Client: The target is a Streptomyces Smr/MutS family protein: MHPIFRNNRDIELALRETLFRAASTGVDVVEIIPGKGTGRLKKRVLTFLAQRHIKKLYLRVETDATNAGRILVHLR

The starting nanobody, numbered sequentially, is: QVQLQESGGGLVQAGGSLRLSCAASGNISDINIMGWYRQAPGKERELVAGIISDGDTGYADSVKGRFTISRDNAKNTVYLQMNSLKPEDTAVYYCAVRVRNPRRSDTYENYWGQGTQVTVSS

Consultant: Every structure and outcome here reflects a computed view of the interface, with no laboratory measurement behind it.

Client: What does G58S do? In the binder's CDR2, Gly58 only grazes the target's Phe20.

Consultant: Predicted affinity increases, and this mutant becomes the parent. Ser58 rests against the target's Phe20 and hydrogen-bonds to its Glu17. A side chain here probably reaches surface that glycine leaves unused.

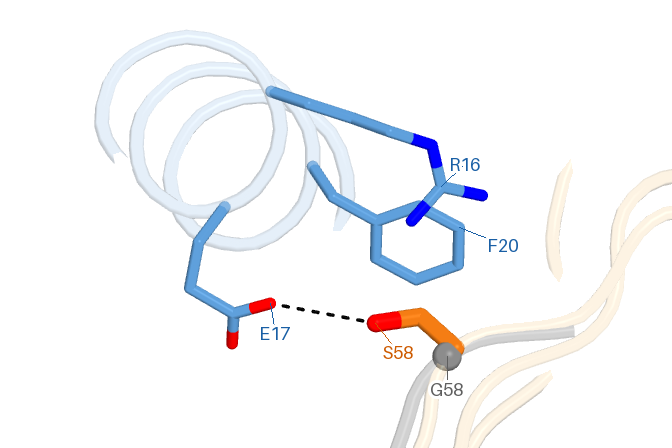
G58S, with the old residue gray, the new one orange and the target's Arg16, Glu17 and Phe20 blue. These views use one predicted model apiece and draw its polar contacts as dashes; the text goes by what most predictions agree on, which may be fewer bonds.

Client: What about D56E, T107D and Y108F? Binder Asp56 forms a salt bridge with target Arg16. In CDR3, Tyr108 lies against target Leu59, which Thr107 just brushes.

Consultant: Predicted affinity is essentially unchanged, so the parent stays. Glu56 keeps the bridge and reaches target His53, while the CDR3 contacts persist. Binder Asn32 gains a hydrogen bond to the target's Lys56 backbone, but Ser58 loses its bond, so gains and losses may cancel.

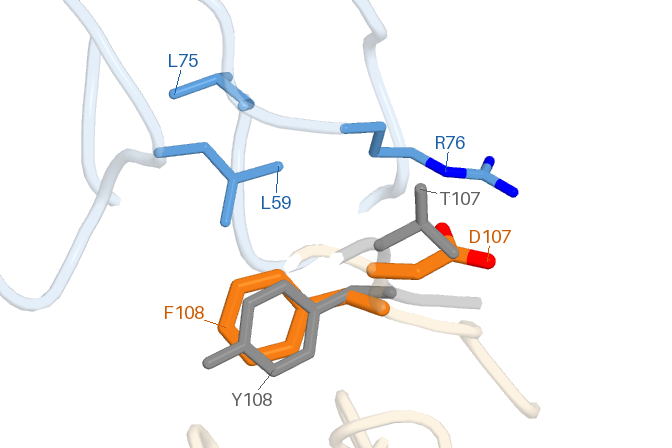
Y108F and T107D beside target Leu59, Leu75 and Arg76.

Client: And S53I, D54Y and Y108F? Binder Ser53 has no steady partner, Asp54 pairs with target Lys56, and Tyr108 meets target Leu59.

Consultant: These swaps are expected to hurt. Ile53 finds no partner either, Phe108 keeps the same neighbor, and Tyr54 touches Lys56 without a salt bridge. Losing that charge pair may be the cost.

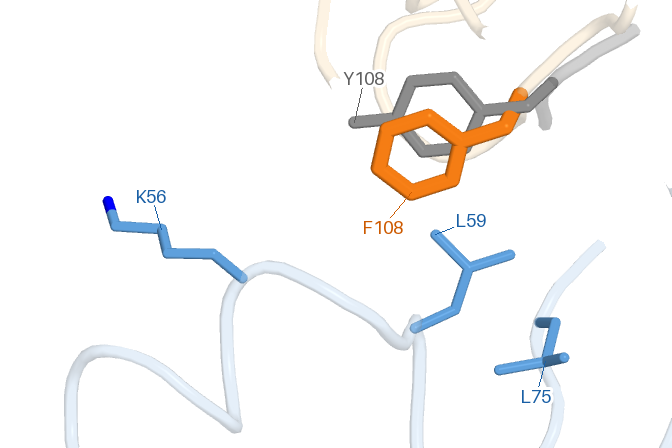
Y108F near target Lys56, Leu59 and Leu75.

Client: How do N32L, A96Y and N110Y fare? Binder Asn32 and Ala96 skim target Lys56 and Ser24, respectively. Asn110 hydrogen-bonds to the target backbone at Ala23 and Ser24, and touches Thr25 and Gly26.

Consultant: Predicted affinity decreases sharply. The mutant cannot be placed reliably on the target, so its contacts are unknown. Two new tyrosines might crowd the end of that target helix.

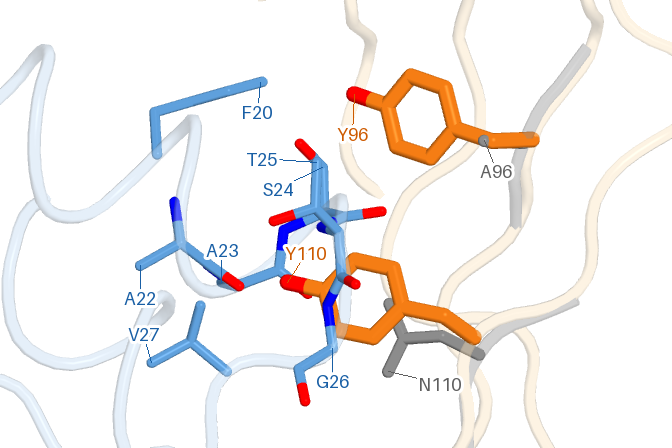
N110Y and A96Y laid onto the parent's pose, near target Ala23, Ser24, Thr25 and Gly26.

Client: Suppose I52F accompanies D54Y? Binder Ile52 sits against target Phe20, and Asp54 bridges to target Lys56.

Consultant: The pair is expected to hurt and is dropped. Phe52 adds target Leu57 to its contacts, while Tyr54 stays on Lys56 without the charge pairing. In this parent, the extra packing apparently cannot repay that loss.

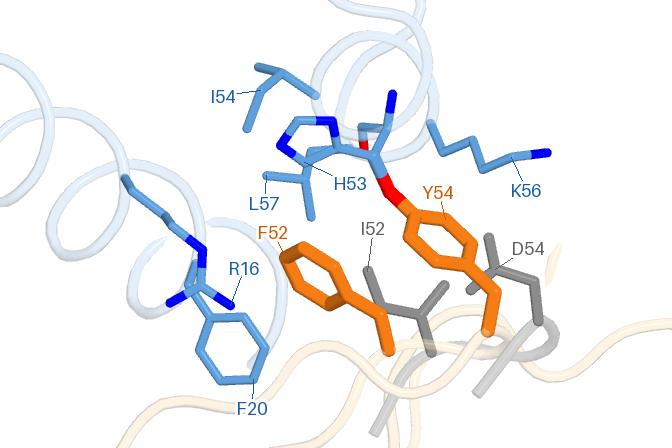
I52F and D54Y among target Phe20, His53, Lys56 and Leu57.

Client: What of S58L, Y108F and N110F? Binder Ser58 contacts target Glu17 and Phe20, Tyr108 touches target Leu59, and Asn110 bonds to the target's Ala23 and Ser24 backbone.

Consultant: Together they are expected to help, and all are carried forward. Leu58 spreads across the target's Glu17, Phe20 and Arg21, Phe108 meets its Tyr58 and Leu59, and Phe110 covers its Ser24 and Gly26. Broader nonpolar contact plausibly outweighs the lost hydrogen bonds, though no single swap can take the credit. Binder Asp54 also slips away from target Lys56.

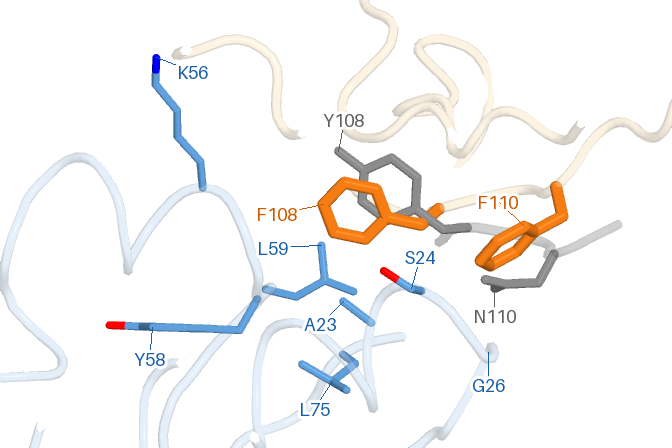
N110F and Y108F with target Ser24, Gly26, Tyr58 and Leu59.

Client: On that parent, what do I52F, S53I and D54Y do? Binder Ile52 touches target Phe20, while Ser53 and Asp54 only graze target Lys56 and His53, respectively.

Consultant: Predicted affinity increases, giving a new parent. Phe52 contacts the target's Phe20, Lys56 and Leu57, and Tyr54 lies along its His53 and Lys56. Ile53 has no steady partner. These swaps all appear in earlier losing mutants, but here Asp54 has no salt bridge to give up, which may let the aromatic packing pay off.

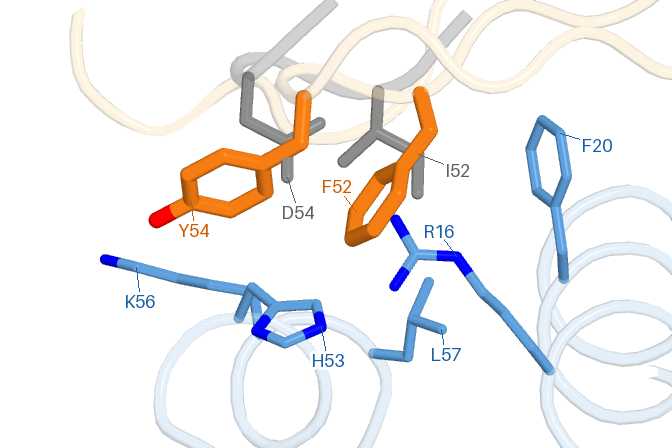
I52F and D54Y beside target Phe20, His53, Lys56 and Leu57.

Client: Consider F52I, F108Y and F110T. Binder Phe52 touches target Phe20, Lys56 and Leu57; Phe108 spans target Leu57 to Leu59; Phe110 covers target Ser24 and Gly26.

Consultant: That combination is expected to hurt badly. Ile52 loses Lys56, Tyr108 retains only Leu59, and Thr110 touches target Thr25 instead. Thinner packing at several sites is a likely cause.

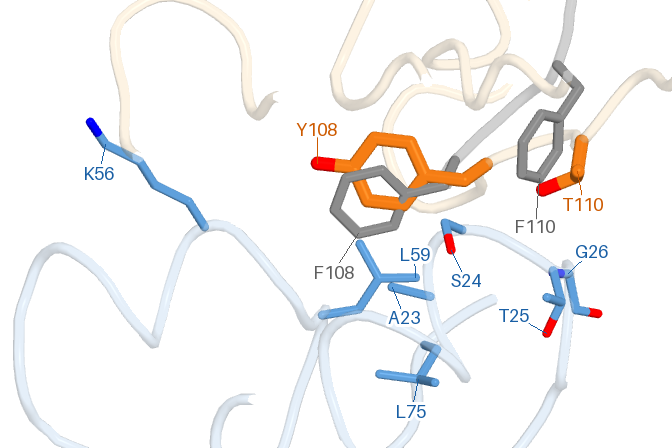
F108Y and F110T near target Ser24, Thr25, Gly26 and Leu59.

Client: And L58P alone? Binder Leu58 leans on target Phe20 and Arg21.

Consultant: There is a large decrease in predicted affinity. Pro58 hardly reaches either residue. Proline probably removes useful packing, and its constrained backbone may also distort this stretch of CDR2.

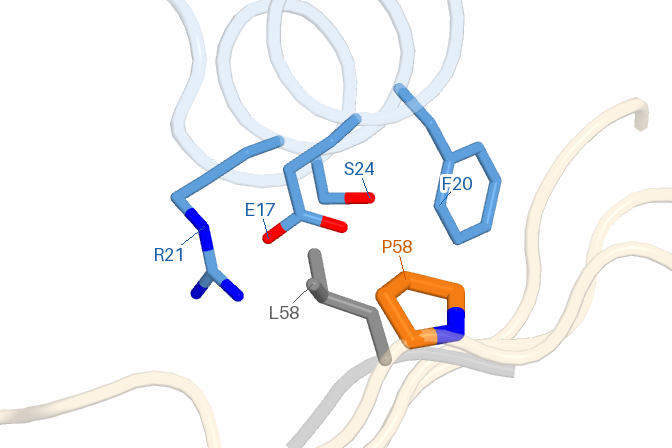
L58P opposite target Glu17, Phe20 and Arg21.

Client: What happens with D56E and F110N? Binder Asp56 touches target Phe20 and forms a salt bridge with target Arg16. Phe110 rests on target Ser24 and Gly26.

Consultant: These are expected to help, and the mutant takes over as parent. Glu56 trades the old partners for target His53. Asn110 regains its bonds to the target's Ala23 and Ser24 backbone, and binder Tyr37 shifts its hydrogen bond from Ser24's backbone to its side chain. Helix ends often expose unpaired backbone groups, which may suit an amide, though either swap could drive the gain.

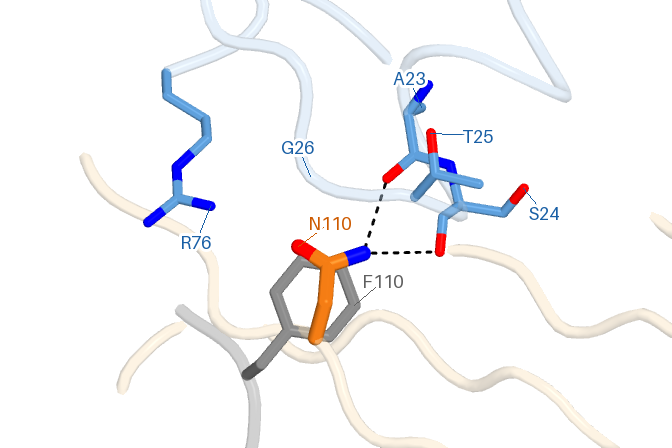
F110N beside target Ala23, Ser24 and Gly26.

Client: How about F52S? Binder Phe52 now nestles among target Phe20, His53, Ile54 and Leu57.

Consultant: Predicted affinity decreases steeply. Ser52 keeps only Phe20, and a new salt bridge from binder Glu56 to target Arg16 does not compensate. The ring seems to fill a largely nonpolar space between two target helices that serine cannot span.

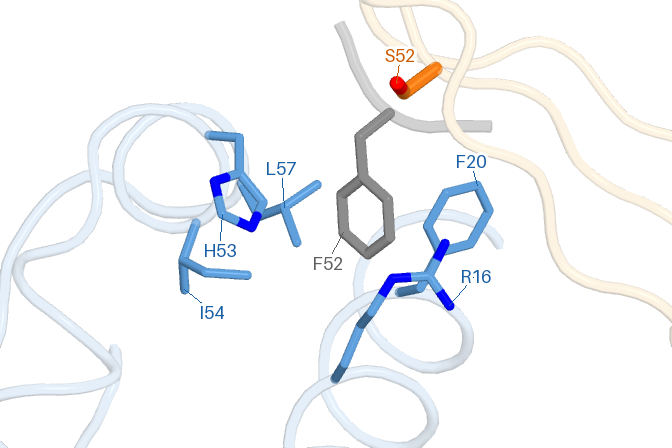
F52S among target Phe20, His53, Ile54 and Leu57.

Client: Take Y54D, L58F and T107Q. Binder Tyr54 contacts target Arg52, His53 and Lys56, Leu58 contacts target Arg16 and Phe20, and Thr107 has no lasting contact.

Consultant: The set is expected to hurt greatly. Asp54 holds only His53, Phe58 touches target Glu17 instead, and Gln107 stays free. Binder Thr57 also loses its backbone hydrogen bond to target Arg16. The damage probably lies in CDR2, where restoring aspartate does not restore its salt bridge.

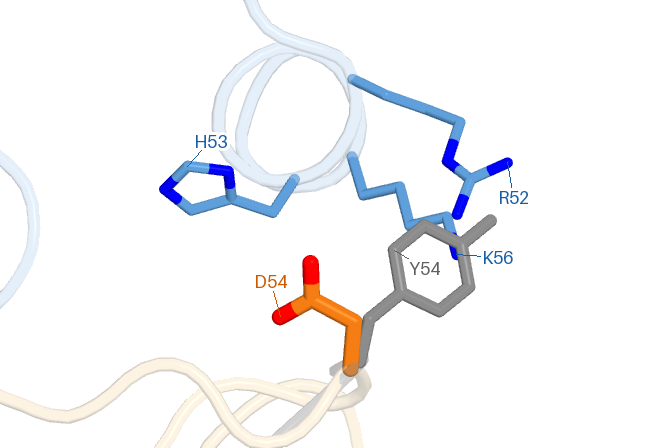
Y54D facing target Arg52, His53 and Lys56.

Client: What does G35M do? In CDR1, Gly35 lightly brushes target Phe20.

Consultant: Predicted affinity decreases a great deal. Met35 reaches target Ser24, but binder Ile33 loses that contact, and binder Tyr37 leaves target Thr25 and moves its bond to the Ser24 backbone. The added bulk seems to displace its neighbors.

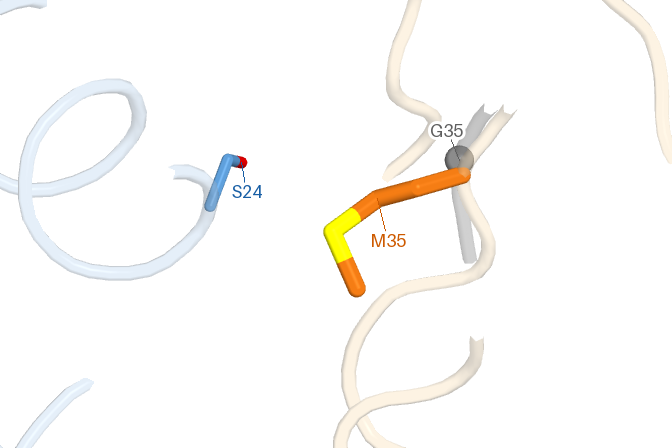
G35M near target Ser24, with the parent laid onto the mutant's pose.

Client: And E56S, A96L and N110D? Binder Glu56 touches target His53, Ala96 skims target Ser24, and Asn110 bonds to the target's Ala23 and Ser24 backbone.

Consultant: They are expected to hurt severely, and no dependable binding arrangement emerges. Aspartate cannot donate hydrogen bonds to backbone carbonyls as asparagine can, and Leu96 might crowd the site, but both ideas are conjecture.

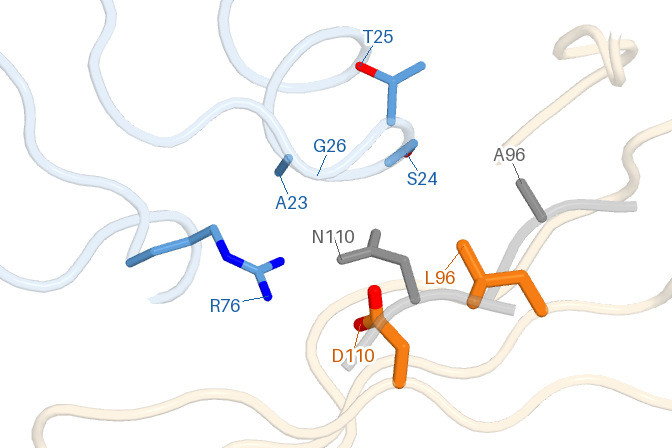
N110D and A96L by target Ala23, Ser24 and Thr25.

Client: What about N110L alone, replacing the binder asparagine that makes those same backbone bonds?

Consultant: Predicted affinity decreases markedly. Leu110 touches target Ser24 and Thr25 without the bonds, and binder Trp112 loses contact with Thr25. Both losses may matter. Phenylalanine serves here in earlier parents, so perhaps a flat ring makes up for missing bonds in a way that branched leucine cannot.

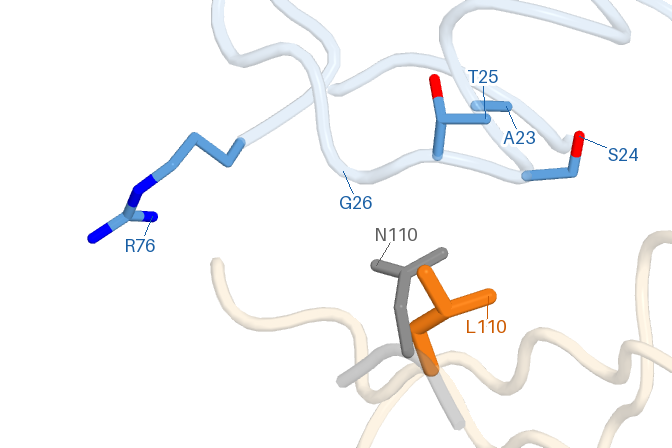
N110L against target Ala23, Ser24 and Thr25.

Client: How do E56I and T57R fare? Binder Glu56 lies against target His53, and Thr57's backbone hydrogen-bonds to target Arg16.

Consultant: This pair is expected to hurt heavily, so the parent stands. The mutant's placement is too uncertain for contacts to explain why. Removing an acid and adding arginine near the target's Arg16 could create charge repulsion.

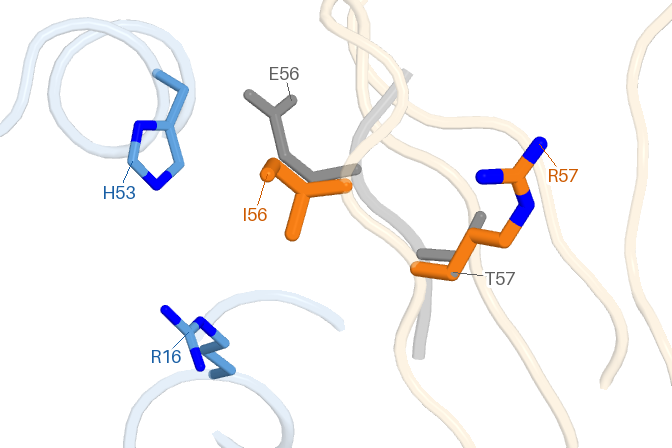
E56I and T57R near target Arg16 and His53.

Client: Which design comes out best overall?

Consultant: The one carrying I52F, S53I, D54Y, D56E, G58L and Y108F. Its interface is confidently modelled, and its predicted affinity is far above the starting design's: QVQLQESGGGLVQAGGSLRLSCAASGNISDINIMGWYRQAPGKERELVAGIFIYGETLYADSVKGRFTISRDNAKNTVYLQMNSLKPEDTAVYYCAVRVRNPRRSDTFENYWGQGTQVTVSS

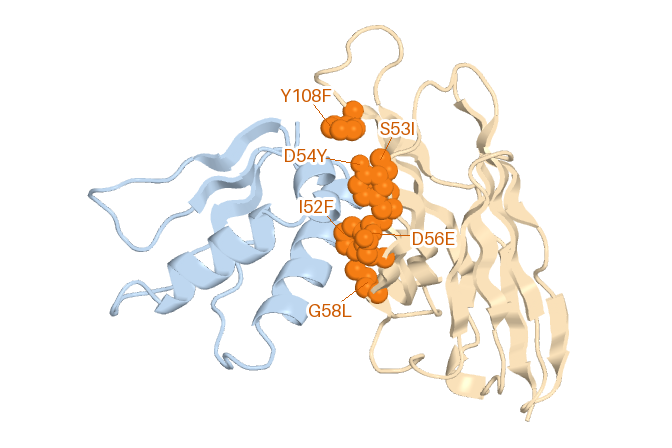
The final complex, with the target pale blue, the binder pale orange and side chains that differ from the start as orange spheres.

Client: So what does this target want from a binder?

Consultant: The predictions favor a CDR2 that covers two target helices with aromatic and nonpolar side chains. That means phenylalanine at 52 between the target's Phe20 and Leu57, leucine at 58 on its Arg16 and Phe20, and, in that setting, tyrosine at 54 along its Arg52, His53 and Lys56. Binder Ile33 and Leu47 also meet Phe20.

Around this core, they favor hydrogen bonds: binder Asn110 to the target's Ala23 and Ser24 backbone, Arg98 to its Leu57 and Leu75 backbone, Tyr37 to its Ser24, and the Thr57 backbone to its Arg16. Binder Ile53, Glu56 and Phe108 arrive only alongside other swaps, so their individual value is uncertain.

In the binder, the predictions argue against serine at 52, proline at 58, methionine at 35 and leucine at 110. Less certainly, because those swaps come in groups, they also disfavor bulk at 96, aspartate at 110 and added positive charge at 57.